The target is a bacterial DUF2089 domain-containing protein.

Target sequence: MATRTQPTQHTPPSACPTCHAPLSVSGLHCDRCDTEVRGHFRHCEFCALDDSQRDLLRVFLAARGNTKELERHLGVSYPTARARLDELLTALGVATTPPVDRQTRRRQLLDAVARGDVDVDDAMAELTQGAGG

Starting minibinder sequence: GFGWIKKRAKSKEGKELFDDLYDVYEEVFEKEGRDLYNRLSKSHRREFYLQVVKIFTFALSQLKKGEASRSQLISEFRIYFKNYIRSLRKRVLN

A model of the two together, with the target as the first chain:
Amino acid sequence: MATRTQPTQHTPPSACPTCHAPLSVSGLHCDRCDTEVRGHFRHCEFCALDDSQRDLLRVFLAARGNTKELERHLGVSYPTARARLDELLTALGVATTPPVDRQTRRRQLLDAVARGDVDVDDAMAELTQGAGG
Amino acid sequence: GFGWIKKRAKSKEGKELFDDLYDVYEEVFEKEGRDLYNRLSKSHRREFYLQVVKIFTFALSQLKKGEASRSQLISEFRIYFKNYIRSLRKRVLN
């Protein structure tokens, strides 16, 4: 009676180590029946994320987009948490909000505070960071 | 009190903004904050004080840096303070 042992699974590289071009997937293997599937398959965009980015994504989805829970888990300020989320969205190829002028953003934050969607401290921190650089 | 904040505002414009903000503070506190404040623990009253100081000093800093007009800062202070009171009430009183 054979004991099944799964091999250690690694995150595949997403870029060619020689020329840095994006890699594609040419084969899949079934550990249950040893079937091999050959083809030209799209690389999974989530697999291209590093471990910290995948963890950030899991926290964000579990919180249903609640940035306060994201800040708590990361132990960082609201502007830092937002910046990391924007980086994650860019890495996934998700459209990000276009840059807006400072007065438009200020009004957006005020409206969000009034609705209770953004904490007062977080709004002030963003406006202070933006003003100082 | 908050009078020390006015003393630290070096410019005439800063001192005038402080007076305008203090009028808003008194209005909002009396209408929306006094009942809550009277129910707060000593610890929460200290948190309340420190948060109000933070909102005042933010507004004065923004004026000094030219980031917003006096009228914008007065309007924003009202919104920030009212929403802080609402948030604190929800947290403390359920």
């Amino acid at each position: 009676m054979a004991t099944r042992t799964q091999p250690t699974q690694h995150t595949p590289p997403s870029a060619c180590p020689t020329c840095h071009a994006p890699l594609s997937v040419s084969g899949l293997h079934c550990d249950r029946c040893d079937t091999e599937v050959r083809g030209h398959f799209r690389h999974c965009e989530f697999c291209a994320l590093d471990d910290s980015q995948r963890d950030l994504l899991r926290v964000f989805l579990a919180a249903r987009g609640n940035t306060k829970e994201l800040e708590r888990h990361l132990g960082v300020s609201y502007p830092t948490a937002r910046a990391r989320l924007d980086e994650l969205l860019t890495a996934l190829g998700v459209a990000t909000t276009p840059p807006v002028d400072r007065q438009t953003r200020r009004r957006q934050l005020l409206d969000a505070v009034a609705r209770g969607d953004v904490d007062v401290d977080d709004a002030m921190a963003e406006l202070t960071q933006g003003a100082g650089g | 009190g908050f009078g020390w904040i006015k003393k630290r505002a070096k410019s005439k414009e800063g001192k005038e903004l402080f007076d305008d903000l203090y009028d808003v503070y008194e209005e909002v506190f009396e209408k929306e904050g006094r009942d809550l404040y009277n129910r707060l623990s000593k610890s929460h009253r200290r948190e309340f004080y420190l948060q109000v100081v933070k909102i005042f000093t933010f507004a004065l800093s923004q004026l000094k840096k030219g980031e917003a007009s006096r009228s914008q800062l007065i309007s924003e202070f009202r919104i920030y303070f009212k929403n802080y009171i609402r948030s604190l009430r929800k947290r403390v009183l359920n």

All structures and changes in binding described here are computed predictions, not measurements.

## Step 1: positions 51 and 58

The binder's Q51 hydrogen-bonds to target D121, and its F58 packs against target M124 and L127. What follows from Q to Y at position 51 and F to Y at position 58?

The variant ranks far worse than the starting design, with no reliable pose. Tyrosine may be too bulky at 51, or its hydroxyl may suit the nonpolar patch at 58 poorly.

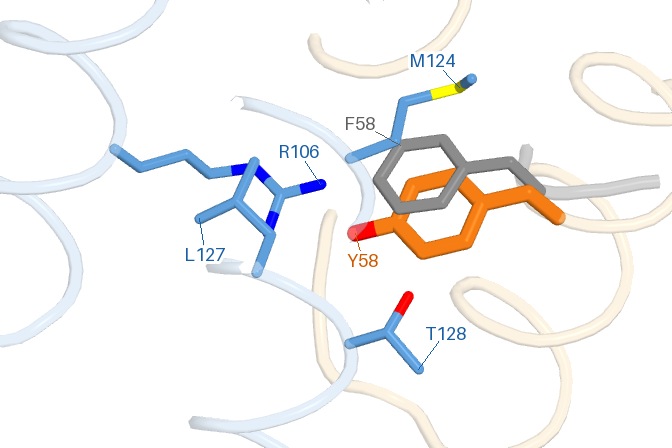
F to Y at position 58, overlaid on the earlier pose near target M124 and L127, with the old side chain gray, the new one orange and target residues blue. The close-ups each come from a single predicted structure, whose polar contacts are dashed; the text counts only contacts that most of the models share.

## Step 2: positions 68 and 86

Binder A68 rests against target R106, while R86 hydrogen-bonds to the backbone of target A114. How do A to D at position 68 and R to E at position 86 fare?

They rank far worse, and the complex cannot be modelled with confidence. Glutamate cannot donate arginine's hydrogen bond, and aspartate may fit poorly at 68 despite the nearby positive charge.

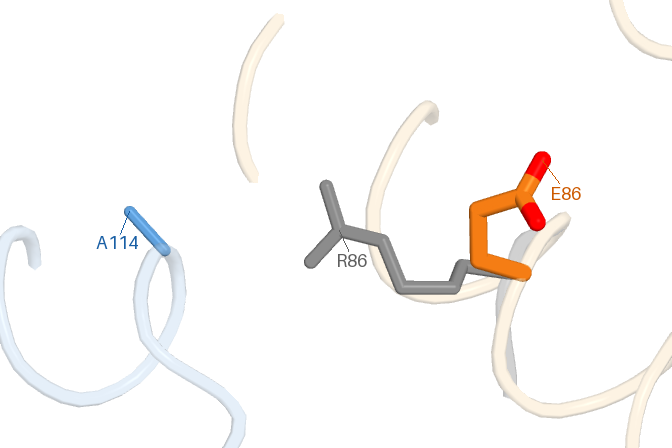
R to E at position 86, overlaid on the earlier pose beside target A114.

## Step 3: positions 83 and 86

Binder N83 touches target V113 and A114, and R86 bonds to that alanine's backbone. What about N to L at position 83 with R to K at position 86?

This pair ranks far worse and yields no trustworthy pose. Position 83 may need a polar group, or lysine may fail to reproduce arginine's bond.

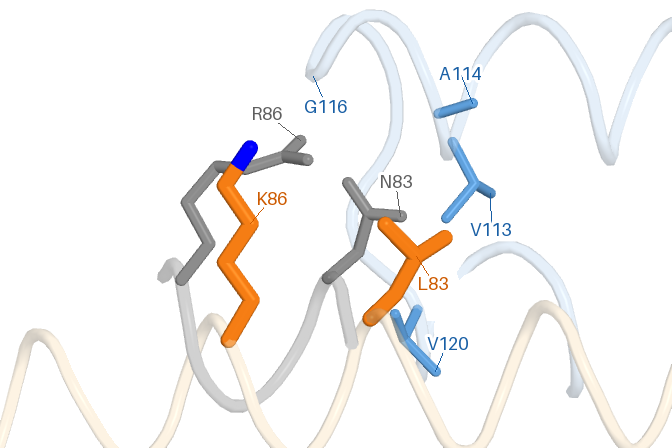
N to L at position 83 and R to K at position 86, near target V113 and A114.

## Step 4: positions 55 and 68

The binder's I55 packs against target M124, and A68 against target R106. What happens with I to P at position 55 and A to N at position 68?

The design ranks far worse, with its placement uncertain. Proline lacks the backbone NH that a helix relies on, so it plausibly distorts helix 3, though asparagine could contribute.

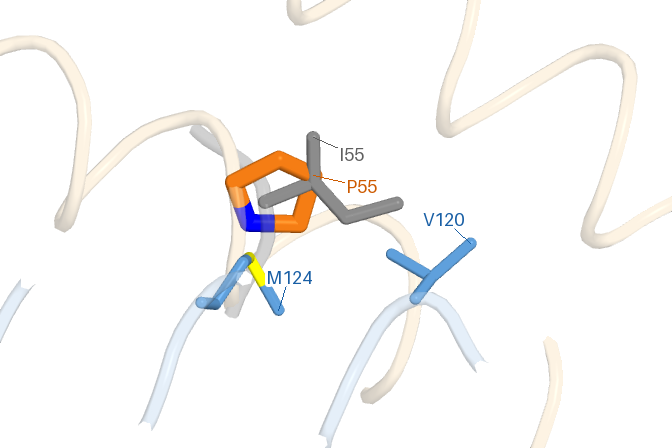
I to P at position 55, overlaid on the earlier pose near target V120 and M124.

## Step 5: positions 67 and 76

Binder E67 forms a salt bridge with target R102, makes a backbone hydrogen bond to Q103 and touches A131. Binder E76 pairs with target R106 and packs against it and L110. Where do E to L at position 67 and E to I at position 76 lead?

They lead to a far worse ranking and no dependable pose. Both target arginines lose their acidic partners, which is the likely cost.

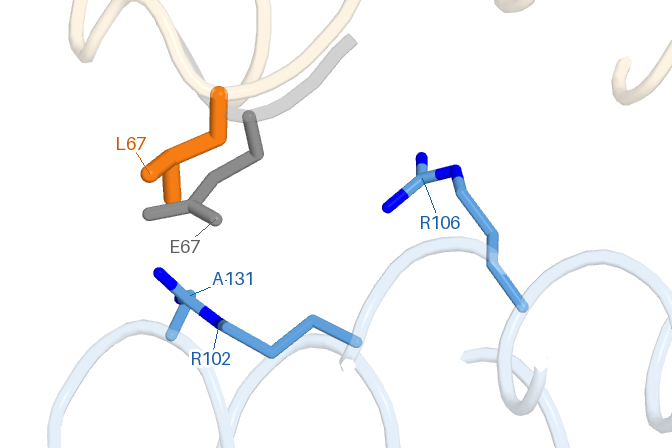
E to L at position 67, overlaid on the earlier pose near target R102, R106 and A131.

## Step 6: positions 67 and 84

Binder E67 contacts target R102, Q103 and A131, whereas Y84 only grazes target V120. What comes of E to S at position 67 and Y to H at position 84?

The variant ranks worse. S67 keeps only the backbone bond to Q103, and H84 makes no lasting contact. Binder Y80 gains target L110, but I55 leaves M124. The missing salt bridge may be responsible.

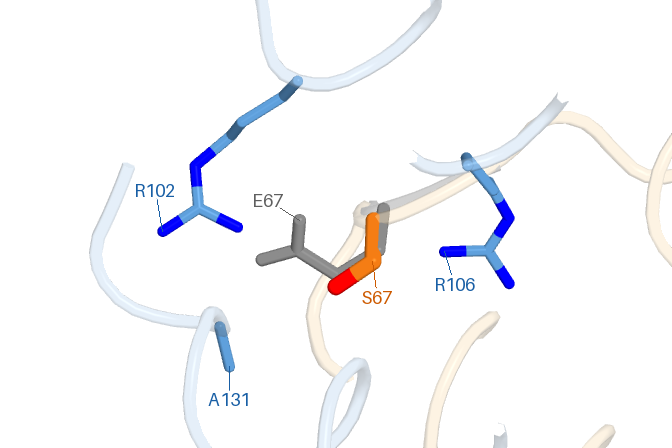
E to S at position 67, near target R102, R106 and A131.

## Step 7: positions 76 and 80

The binder's E76 meets target R106 and L110, and its Y80 lies against target V113, V120 and M124. How does the design respond to E to L at position 76 and Y to W at position 80?

It ranks far worse, and no convincing pose emerges. Leucine cannot form the salt bridge to R106, and tryptophan may crowd the nonpolar patch.

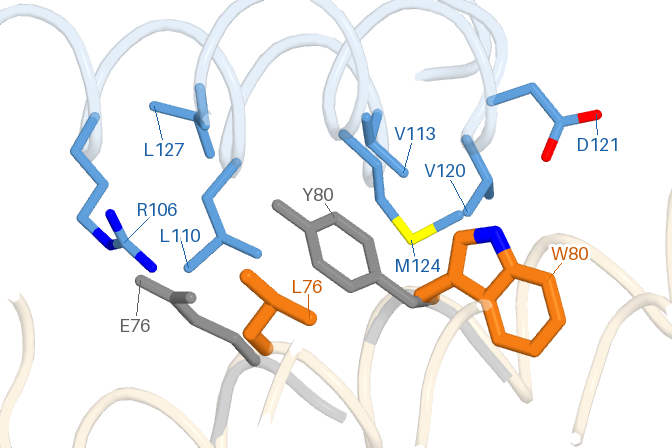
E to L at position 76 and Y to W at position 80, overlaid on the earlier pose near target R106, L110, V120 and M124.

## Step 8: positions 62 and 76

Binder Q62 hydrogen-bonds to target R106, the arginine that binder E76 pairs with. What is the effect of Q to L at position 62 and E to N at position 76?

The ranking is far worse, with no reliable pose. R106 probably needs these partners: leucine offers it no hydrogen bond and asparagine no charge.

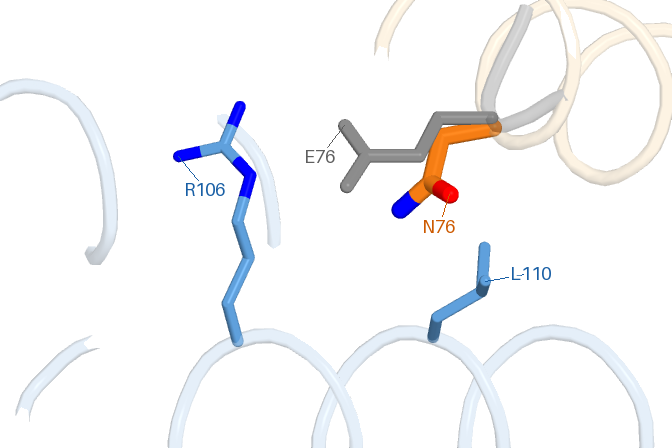
E to N at position 76, overlaid on the earlier pose near target R106 and L110.

## Step 9: positions 55 and 67

Binder I55 touches target M124, and E67 reaches target R102, Q103 and A131. How do I to M at position 55 and E to D at position 67 compare?

They rank worse. M55 still touches M124, and D67 retains glutamate's contacts, salt bridge included, while also packing against R102. The contacts do not explain the decline.

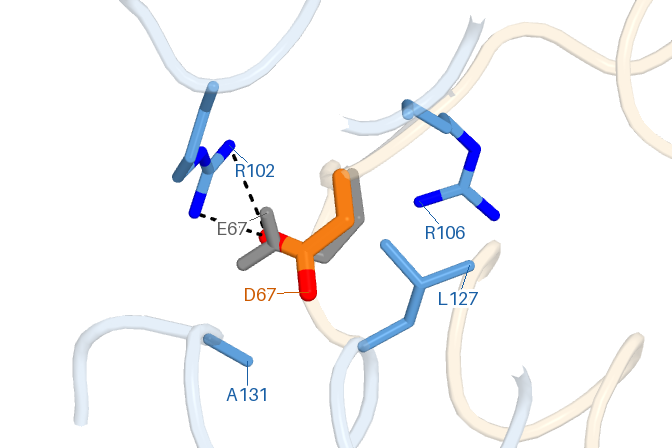
E to D at position 67, near target R102, R106 and A131.

## Step 10: positions 54 and 79

The binder's K54 forms a salt bridge with target D121 and touches M124, while I79 packs against target L110 and A114. What results from K to P at position 54 and I to E at position 79?

The variant ranks far worse and cannot be placed confidently. Proline removes a charge and may bend helix 3, while glutamate brings a charge to a nonpolar surface. Either could be enough.

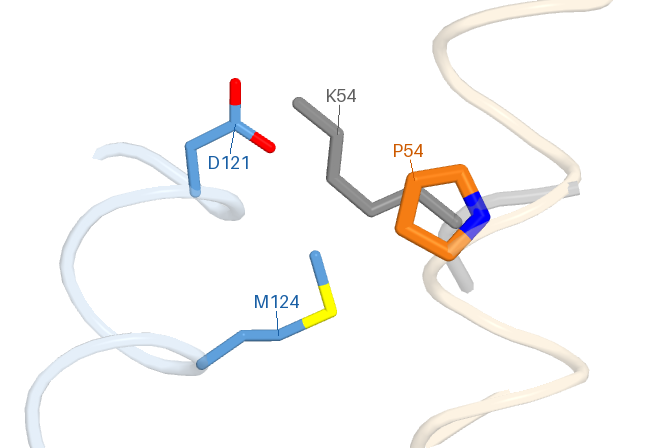
K to P at position 54, overlaid on the earlier pose near target D121 and M124.

## Step 11: positions 51 and 57

Binder Q51 hydrogen-bonds to target D121, and T57 has no consistent target contact. What happens with Q to K at position 51 and T to K at position 57?

This design ranks better and replaces the starting design as the running best, so both mutations carry forward. K51 packs against D121 and forms a salt bridge with it, while K57 makes no lasting contact. The new charge pair is a plausible reason, although neither mutation is tested alone.

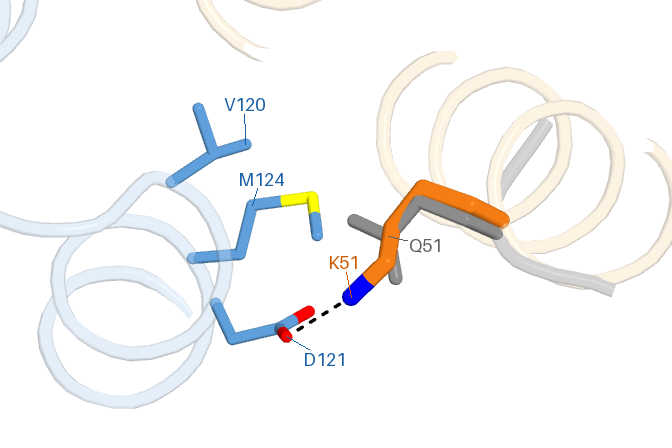
Q to K at position 51, near target V120, D121 and M124.

## Step 12: positions 80 and 83

In the running best, binder Y80 contacts target V113, V120 and M124, and N83 touches V113. What follows from Y to L at position 80 and N to Q at position 83?

The pair ranks better, and both mutations join the running best. L80 packs against L110, V120 and M124, the longer Q83 reaches V120 as well as V113, and binder I79 picks up V113. A smaller side chain beside a longer one may fit this nonpolar surface more snugly.

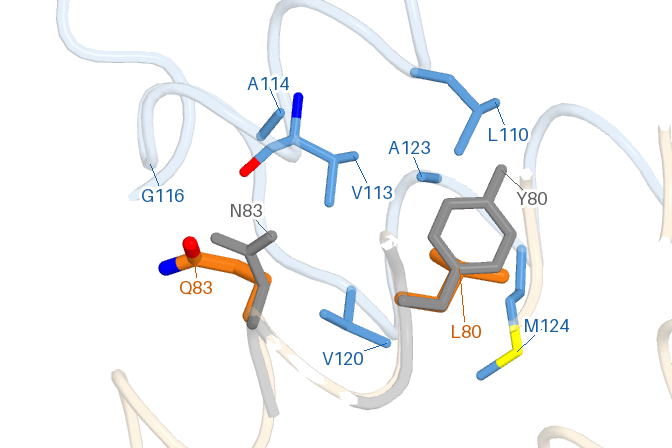
Y to L at position 80 and N to Q at position 83, near target L110, V113, V120 and M124.

## Step 13: positions 58 and 76

Binder F58 rests on target M124 and L127, and E76 engages target R106 and L110. How do F to M at position 58 and E to D at position 76 fare?

They rank worse than the running best. Both new residues keep their partners, but the binder loses the salt bridges from K54 to target D121 and from E67 to target R102, plus K51's packing against D121. The smaller side chains may shift how the binder sits.

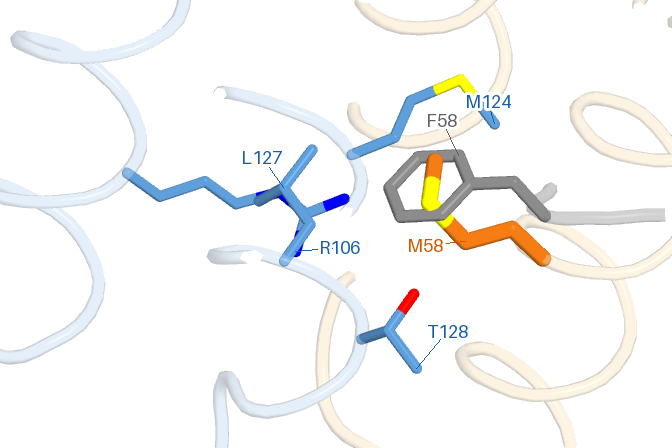
F to M at position 58, near target M124 and L127.

## Step 14: positions 58 and 86

Binder F58 packs against target M124 and L127, while R86 now only brushes target A114. What about F to L at position 58 with R to Y at position 86?

The result ranks worse. L58 keeps both partners, and Y86 finds no stable contact. Binder K54 loses its salt bridge to target D121 and its contact with M124, and K51 stops packing against D121. The resemblance to step 13 suggests that phenylalanine helps position helix 3.

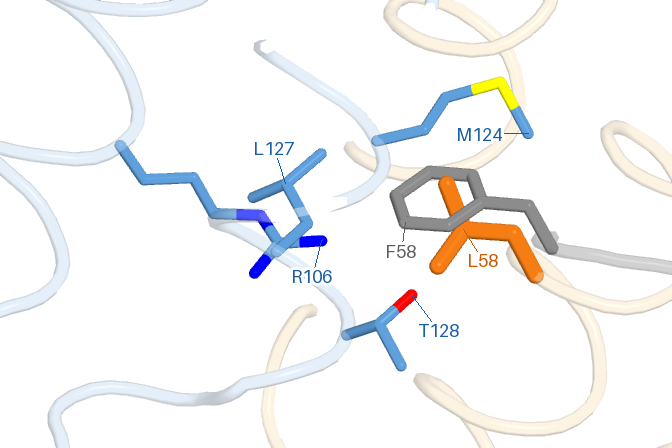
F to L at position 58, near target M124 and L127.

## Step 15: positions 55 and 68

The binder's I55 lies against target M124, and A68 against target R106. Where do I to V at position 55 and A to Y at position 68 leave the design?

It ranks far worse. Both contacts persist, and binder K65 gains one with target A131, so the contacts leave the drop unexplained. Tyrosine may be too large for this loop, or valine may pack less well.

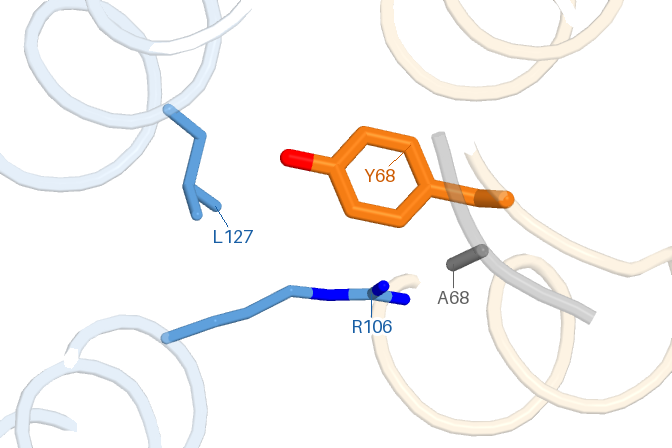
A to Y at position 68, near target R106 and L127.

## Step 16: positions 51 and 83

Binder K51 pairs with target D121, and Q83 touches target V113 and V120. What comes of K to E at position 51 and Q to T at position 83?

The variant ranks worse. T83 keeps both valine contacts, but E51 puts a negative charge close to D121. Trading attraction for repulsion is the likelier cause.

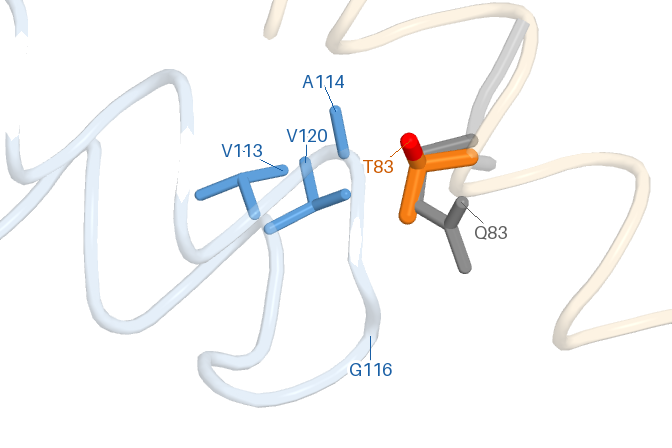
Q to T at position 83, near target V113 and V120.

## Step 17: positions 80 and 83

Binder L80 contacts target L110, V120 and M124, and Q83 contacts V113 and V120. What is the effect of L to F at position 80 and Q to F at position 83?

Together they rank worse. F80 adds target V113 and A123, and F83 trades V120 for A114, but binder I79 loses V113 and A114. The rings may displace their neighbour, so broader contact at one position need not improve the overall fit.

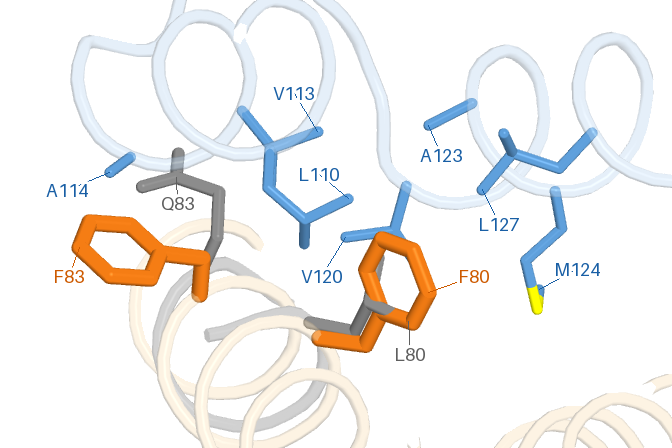
L to F at position 80 and Q to F at position 83, near target L110, V113, A114 and V120.

## The final design

The overall best comes from step 12 and carries K51, K57, L80 and Q83. It ranks far better than the starting design, and its interface is predicted with confidence.

Final sequence: GFGWIKKRAKSKEGKELFDDLYDVYEEVFEKEGRDLYNRLSKSHRREFYLKVVKIFKFALSQLKKGEASRSQLISEFRILFKQYIRSLRKRVLN

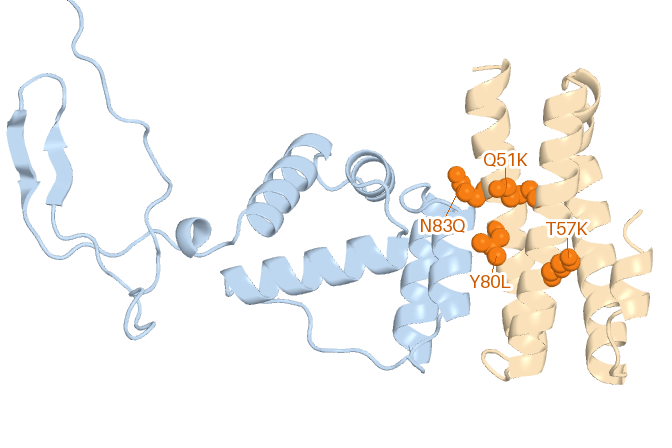
The final complex, with the target pale blue, the binder pale orange and the side chains that differ from the start as orange spheres.

## What this target wants

Every step pairs two mutations, so preferences at single positions are inferences. The predictions favor complementary charges: lysines at binder positions 51 and 54 for target D121, and glutamates at 67 and 76 for target R102 and R106. Binder Q62 and Q72 add hydrogen bonds to target R106 and Q103, and a small A68 sits against R106.

For the nonpolar surface, the predictions favor binder I55 and F58 against target M124 and L127, with I79, L80 and Q83 covering target L110, V113, A114, V120 and M124.

They argue against prolines in helix 3, a negative charge facing D121 or at position 79, shortening or neutralizing the glutamates, replacing F58, and bulky rings at 68, 80 and 83.